The starting design is a 76-residue minibinder that lays its third helix and first strand against the anaerobic ribonucleoside-triphosphate reductase-activating protein of Straboviridae, or possibly a single domain of it. All structures and binding effects described here are inferred by computation, not observed.

Target sequence: MNFDRIYNMDVVNGKGIRVVLFVTGCNHKCDGCYNKSTWNPRNGKPYTEETENELIRLLSNPHVDGLTLTGGDPFYRTNHPVLLKLLQRVRNELPGKNVWVWTGYTLEALQSDTERCKLLPFIDVLIDGKYEKIYRLRNRFAVRTISD

Starting binder sequence: MEVARLFLRALDRIREERPQFREWADEAEEEIREAVERGYDDDEILEEVKRLIRQARGYGPMIRLFYRDGRLAIEP

Folding the sequences together gives this model.
């Protein structure tokens, strides 16, 4: 898995104060998307154990409410197996931190996918492909909540 | 209006550094100036700024809104 950037103490990519991971790799080709550089899964920097340790360290800050996964698509084929391990680690080491995810997949498509559905129990808020279309047209923060 | 001033400064940097977003920046400035004219306070302006940054997702400029040393910062 590769990633484009990490934002610390962000306040626009979810509720509260976030650590945001921007992954690379996407099958969804949005018209007018400025994130086209994140579509190629080989763009960006390698995600390593050191990368994951840094994310955990940043998330350990008591002022940080949680983790946001965005950029390309967290559910892209090279991303979701690695992100499952990250989300398991966050749940185990930092159980009070919430998880927000942006995706081009619909929730229904993810629920039907035998591998990608494994991430859903770890996600508190999903902004799926339906929401991205509505969000692009009018800026309303409509979210799909996934309860544990 | 400290939040409005920070955002307008970020828009100026976007116009200079990323001219493909000039039209977006002009529209965003108009919205914030109109909100100030209507008497919005700093908390209301902050919410408008957040909405404009979120609206840009996928087709506008990337703008960071974050805390640095306990203070809000806005950077393109």
């Amino acid at each position: 898995m590769n990633f484009d950037r990490i934002y610390n103490m962000d306040v626009v990519n979810g509720k509260g104060i976030r650590v945001v991971l921007f992954v690379t790799g996407c099958n969804h080709k949005c018209d007018g998307c400025y994130n086209k550089s994140t579509w190629n899964p080989r763009n960006g920097k390698p995600y390593t154990e050191e990368t994951e340790n840094e994310l955990i360290r940043l998330l350990s800050n008591p002022h940080v409410d949680g983790l946001t996964l965005t950029g390309g698509d967290p559910f892209y084929r090279t991303n979701h197996p690695v992100l499952l391990k990250l989300l398991q680690r966050v749940r185990n080491e930092l159980p009070g931190k919430n998880v927000w995810v942006w995706t081009g997949y619909t929730l229904e498509a993810l629920q039907s996918d035998t591998e990608r559905c494994k991430l859903l129990p770890f996600i508190d808020v999903l902004i799926d492909g339906k929401y991205e279309k509505i969000y692009r047209l009018r800026n309303r923060f409509a979210v799909r909540t996934i309860s544990d | 209006m400290e939040v409005a001033r920070l955002f307008l400064r970020a828009l100026d940097r976007i116009r200079e550094e990323r001219p493909q977003f000039r039209e977006w920046a002009d529209e965003a400035e108009e919205e914030i100036r109109e909100a100030v004219e209507r008497g919005y306070d700093d908390d209301e302006i902050l919410e408008e700024v957040k909405r404009l940054i979120r609206q840009a997702r996928g087709y506008g400029p990337m703008i960071r809104l974050f805390y640095r040393d306990g203070r809000l910062a806005i950077e393109p």

The binder's first strand pairs with the target's backbone, L65 with V11 and Y67 with M9, while R64 hydrogen-bonds to the backbone of target N8. From the third helix, K50, I53 and R54 gather around target V12, and R57 reaches target N13, T70 and W102. Binder F21, G58 and M62 meet target Y34.

Round 1 makes A56->D + Y67->M. Binder A56 only grazes target Y34, while Y67 supplements its backbone pairing by packing against target M9, V11 and I17. The variant underperforms the starting design in silico, and no reliable pose emerges. Methionine may cover the nonpolar patch less well than a ring, or aspartate may unsettle the helix.

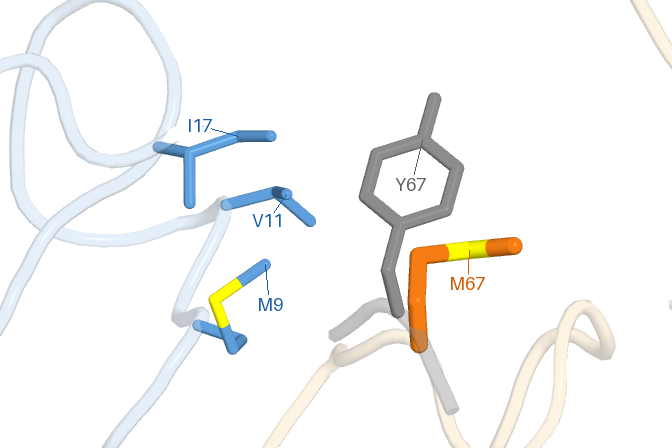
Y67->M beside target M9, V11 and I17, with the old side chain gray, the new one orange and target residues blue. Dashes in these pictures mark polar contacts in a single prediction; a bond that most other predictions lack is treated as absent in the text.

In round 2, R54->W + R57->K replaces the arginines that hydrogen-bond to the backbone of target V12 and to target N13 and T70, respectively. Binding is predicted to weaken, and the binder's placement becomes uncertain. Lysine keeps the charge, but neither replacement has arginine's broad, flat array of hydrogen-bond donors, which may be what this loop needs.

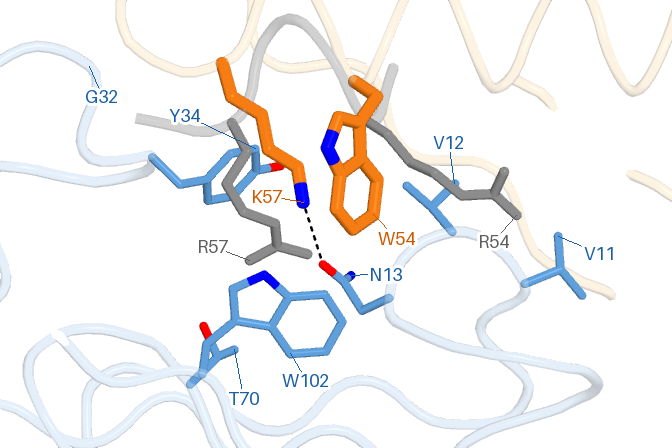
R54->W and R57->K with target V12, N13, T70 and W102.

Round 3 tries I53->T + A56->L, changing a residue that rests on target V12 and one at the fringe of target Y34. The pair underperforms in silico and has no dependable pose. Threonine is smaller and more polar than isoleucine, so it probably makes a poorer partner for valine, although leucine's bulk could also interfere.

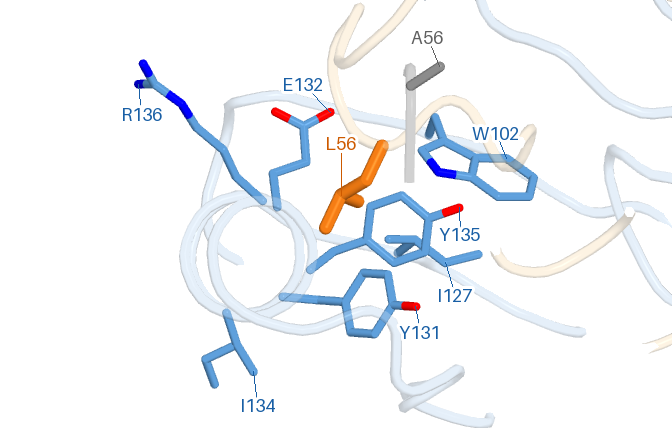
A56->L, laid onto the earlier design's pose, with target W102, Y131 and Y135.

R51->M + R54->H follows in round 4. R51 has no lasting contact with the target, whereas R54 bonds to the backbone of target V12. The mutations are predicted to weaken binding, leaving the complex poorly defined. Histidine is shorter than arginine and usually neutral, and may fail to reach that backbone.

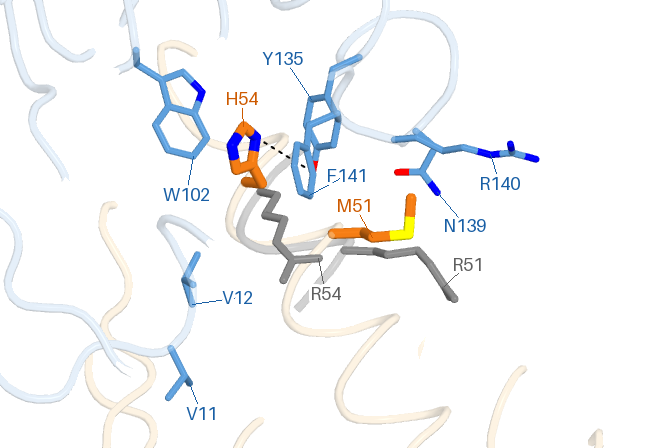
R51->M and R54->H with target V11, V12 and W102.

Round 5 combines G58->N + M62->I + R64->F + F66->L. G58 makes a backbone hydrogen bond with target Y34, and M62 lies against target R5, Y7, F22 and Y34. R64 engages target Y7 and N8, and F66 skims target N8 to V11. In silico, this variant underperforms, without a trustworthy pose. Phenylalanine cannot supply arginine's side-chain hydrogen bonds, but that is only one possible cause among these changes.

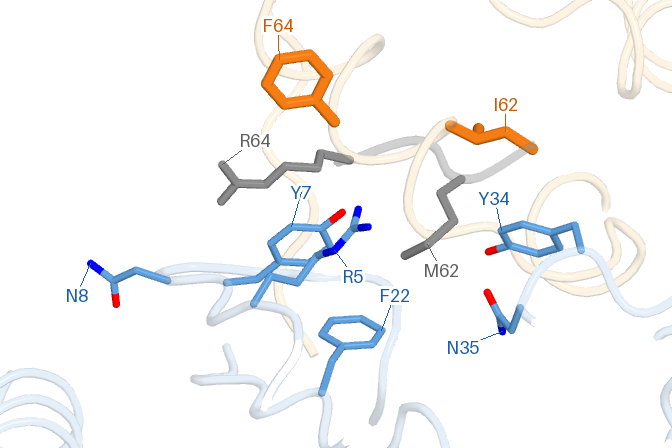
R64->F and M62->I, laid onto the earlier design's pose, with target R5, Y7, N8 and F22.

Round 6 introduces G58->S + I74->L, altering the glycine bonded to target Y34 and a second-strand residue with no regular target contact. Predicted binding is weaker, and the pose is unresolved. Glycine near a helix end can adopt backbone angles that other residues disfavor, which might explain the cost.

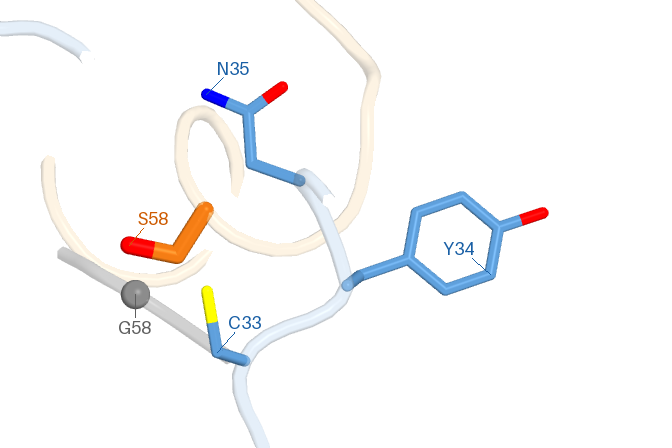
G58->S beside target C33, Y34 and N35.

Round 7 brings R54->A + Q55->V + Y59->F + Y67->F. R54 holds the backbone of target V12, Q55 has no consistent partner, Y59 brushes target G32 to Y34, and Y67 covers target M9, V11 and I17. The combination underperforms in silico and cannot be placed with confidence. Losing R54 is a plausible contributor, as in rounds 2 and 4.

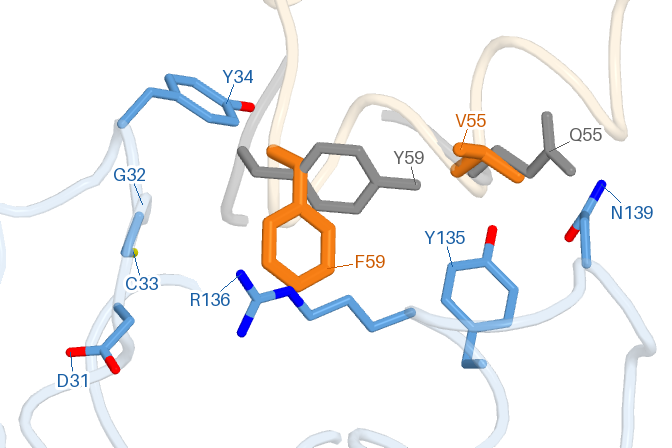
Y59->F and Q55->V, laid onto the earlier design's pose, with target G32, C33 and Y34.

Round 8 makes L46->F + Q55->A + M62->F + I74->V. Of these residues, only M62 steadily touches the target, at R5, Y7, F22 and Y34. The variant outperforms the starting design in silico and becomes the best design so far, with all its mutations carried forward. F46 now packs against target V11, and F62 against target R5 and F22, while A55 and V74 stay uninvolved. The pose shifts, and binder F21 and G58 lose their contacts with target Y34. Aromatic cover for V11 and F22 may outweigh those losses, though no single mutation can be credited.

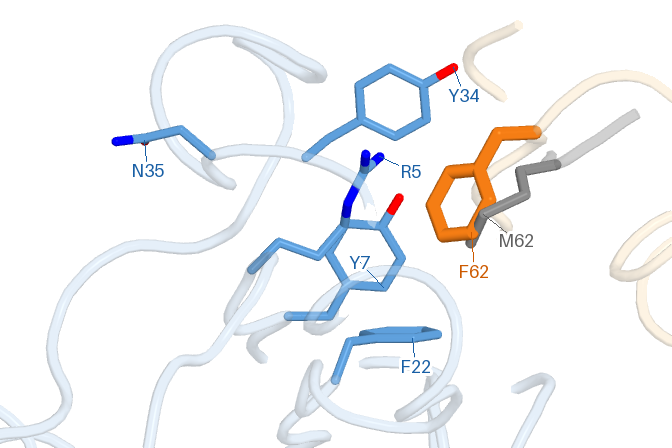
M62->F among target R5, Y7, F22 and Y34.

On that background, round 9 tests A4->R + P61->L, in the first helix and the loop after the third helix. Neither old residue keeps contact with the target. The pair is predicted to strengthen binding and joins the best design so far. The new residues find no steady partners either; the pose moves and binder R57 loses its bond to target T70. These contacts do not explain the gain, though removing proline might let the loop settle differently.

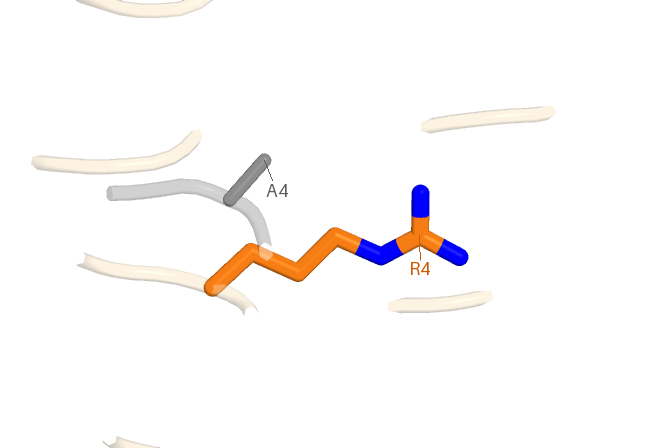
A4->R, with no target residue close enough to be drawn.

In round 10, G58->F + R64->M changes a glycine that now only skirts target G32 to Y34, and the arginine that engages target Y7 and N8. The result underperforms the best design so far in silico. In a shifted pose, F58 makes a backbone bond with target Y34 and packs against target F141, and binder F62 regains a contact with target F22. M64 still lies on target Y7 but lacks the bond to N8. That loss, or strain from replacing glycine, may outweigh the added packing.

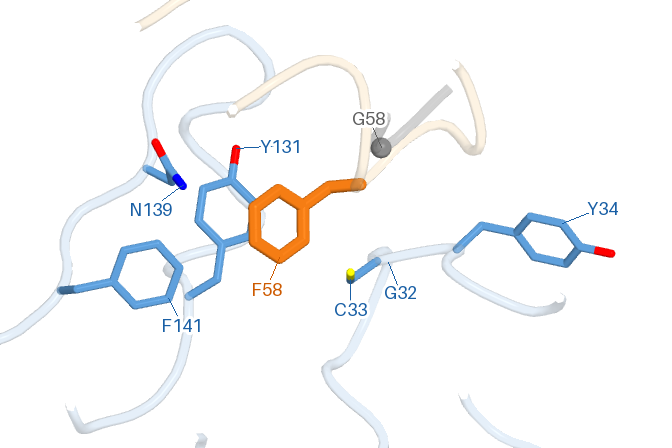
G58->F with target G32, C33, Y34 and F141.

Round 11 returns to the round 9 design with K50->I + L65->R. K50 leans on target V12, and L65 pairs with the backbone of target V11 while packing against V11 and V12. Binding is predicted to weaken sharply, and no credible pose remains. Arginine probably brings an unwelcome charge to this nonpolar contact, and isoleucine lacks lysine's reach.

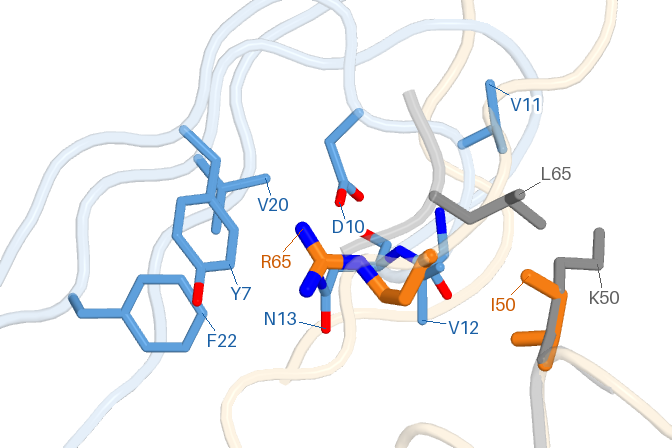
L65->R and K50->I, laid onto the earlier design's pose, with target D10, V11 and V12.

Round 12 pairs K50->Y + Y67->F, at the contacts with target V12 and with target M9, V11 and I17. This variant underperforms by a wide margin in silico, and its pose is uncertain. A rigid ring may fit beside V12 less easily than a flexible lysine. Y67->F also appears in round 7, so the missing hydroxyl could matter too.

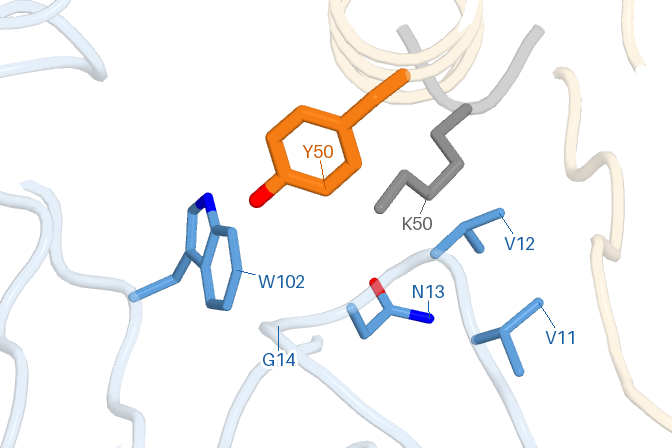
K50->Y with target V11, V12, N13 and G14.

K50->I + L65->E, in round 13, revisits the residues that rest on target V11 and V12. The predicted weakening is large, with no reliable placement. Charges of either sign at position 65 have now fared poorly, consistent with a need for nonpolar packing, but both come with K50->I, which could itself be responsible.

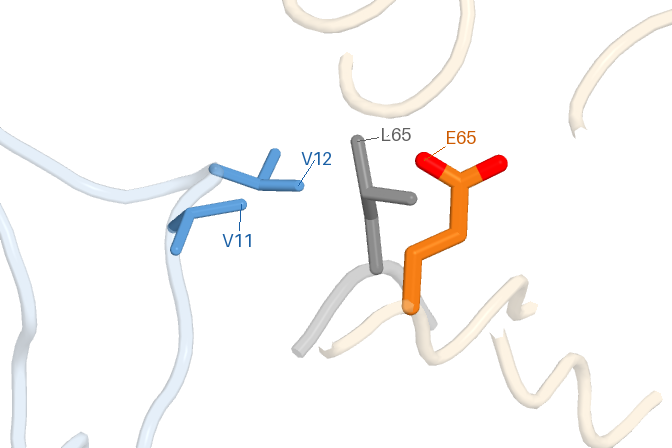
L65->E, laid onto the earlier design's pose, with target V11 and V12.

Round 14 makes V3->A + D41->S, in the first helix and a loop, where neither residue has a persistent target contact. It outperforms the round 9 design in silico, and both mutations enter the best design so far. A3 and S41 likewise remain off the interface, so contacts offer no explanation. Alanine's greater preference for helices may help the binder's own fold.

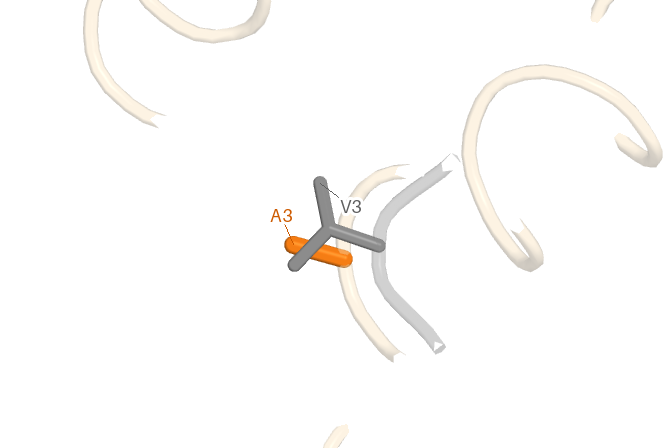
V3->A, with no target residue near enough to appear.

Round 15 applies R57->E + G60->V to that design. R57 now hydrogen-bonds to target N13 and packs against target F22, while G60 lightly touches target Y34. The mutations are predicted to weaken binding greatly, and the pose is no longer dependable. Glutamate reverses the charge and cannot donate arginine's hydrogen bonds, and valine may restrict the loop.

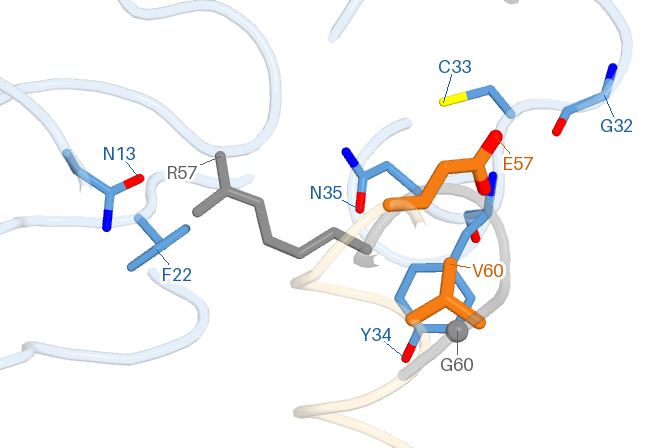
R57->E and G60->V, laid onto the earlier design's pose, with target N13, F22 and Y34.

In round 16, Y59->E + L72->E replaces a marginal neighbor of target Y34 and a second-strand leucine that packs against target V11. In silico, the variant underperforms severely and yields no convincing complex. A carboxylate against valine would be costly to strip of water, and either glutamate could disturb the binder's own packing.

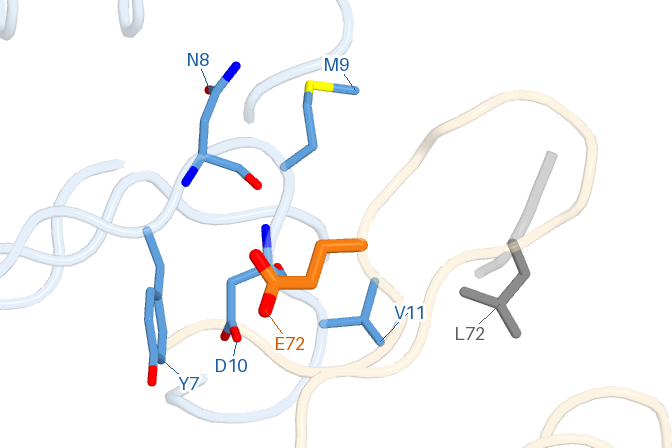
L72->E, laid onto the earlier design's pose, with target M9, D10 and V11.

Round 17 combines R54->N + R57->K + F62->W + F66->L. R54 engages target V12 and W102, and R57 target N13 and F22. F62 now sits against target R5 and Y34, while F66 remains peripheral to target N8 to V11. Predicted binding is far weaker, with no secure pose. Losing both helix arginines is a likely factor, echoing round 2, and tryptophan may be too large at position 62.

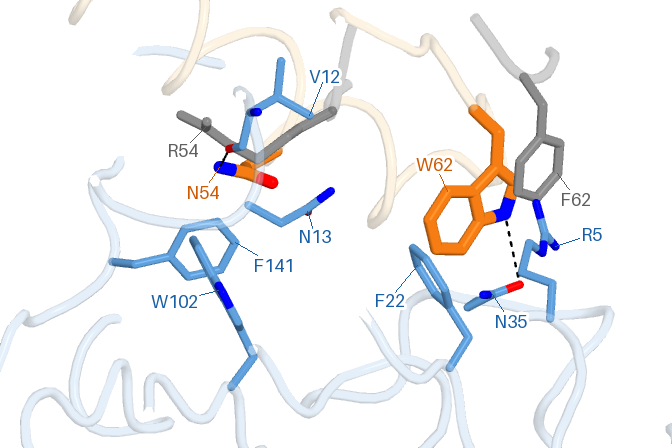
F62->W and R54->N with target R5, V12, F22 and W102.

Round 18 tries R64->V + F66->V in the first strand, where R64 lies on target Y7 and bonds to the N8 backbone, and F66 makes only glancing contact. The pair underperforms heavily in silico, leaving the pose in doubt. Valine suits strands but offers neither arginine's length nor its polar tip, and shrinking F66 may loosen the fold.

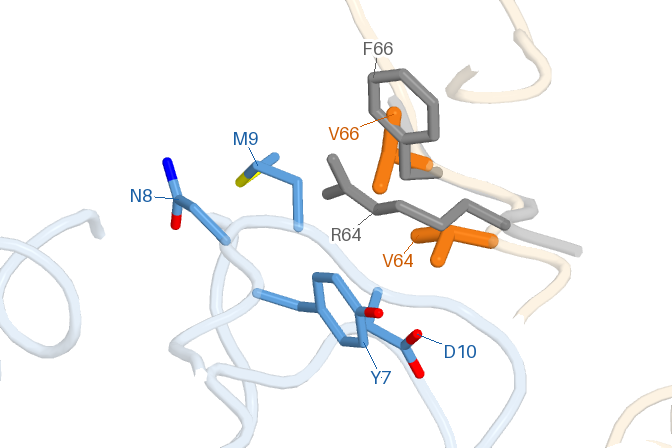
R64->V and F66->V along target Y7, N8, M9 and D10.

Round 19 makes F62->M + R64->S + L65->F + Y67->D. The old residues meet, in order, target R5 and Y34, Y7 and N8, V11 and V12, and M9, V11 and I17. Binding is predicted to weaken drastically, and no firm pose is found. Aspartate is ill suited to both a strand and a nonpolar patch, and serine cannot match arginine's reach, though their effects cannot be separated from the rest.

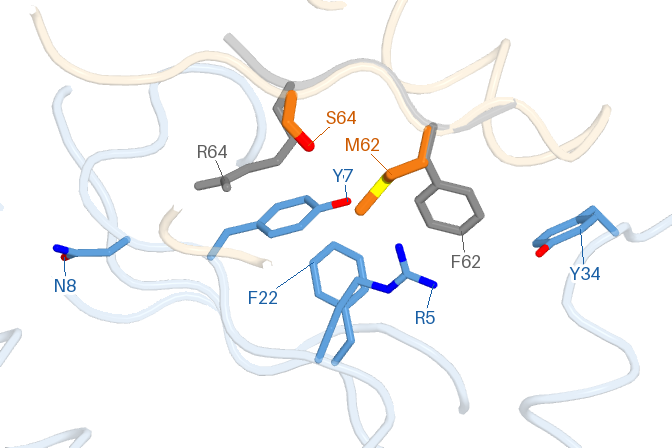
F62->M and R64->S, laid onto the earlier design's pose, with target R5, Y7, N8 and Y34.

The best design overall is that of round 14, carrying V3->A + A4->R + D41->S + L46->F + Q55->A + P61->L + M62->F + I74->V. It far outperforms the starting design in silico, and its interface is predicted with confidence.

Final binder sequence: MEARRLFLRALDRIREERPQFREWADEAEEEIREAVERGYSDDEIFEEVKRLIRAARGYGLFIRLFYRDGRLAVEP

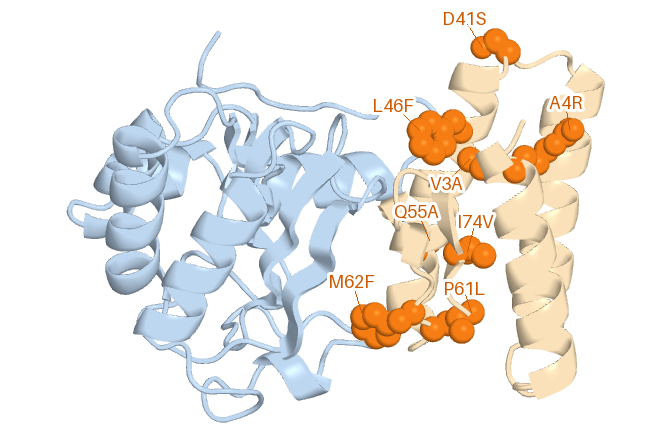
The final complex, with the target pale blue, the binder pale orange and side chains that differ from the start as orange spheres.

Against this target, the predictions favor a binder strand that pairs with the backbone of M9 and V11, surrounded by nonpolar packing. Binder F46, Y67 and L72 cover target V11, with Y67 extending to M9 and I17. Binder I53, L65 and the long side chain of K50 cover target V12. Phenylalanine at binder position 62 is favored against target R5 and Y34.

They also favor arginine at binder positions 54, 57 and 64, where a long side chain can both pack and donate hydrogen bonds. R54 bonds to the backbone of target V12 and lies on W102, R57 bonds to N13 and lies on F22, and R64 bonds to the backbone of N8 and lies on Y7.

The changes to avoid are replacing these arginines, K50 or G58, and placing charge at binder positions 65, 67 or 72. Because every round combines mutations, these preferences are inferences from patterns. The predicted gains come from keeping those anchors while adding aromatic packing beside them and adjusting residues outside the interface.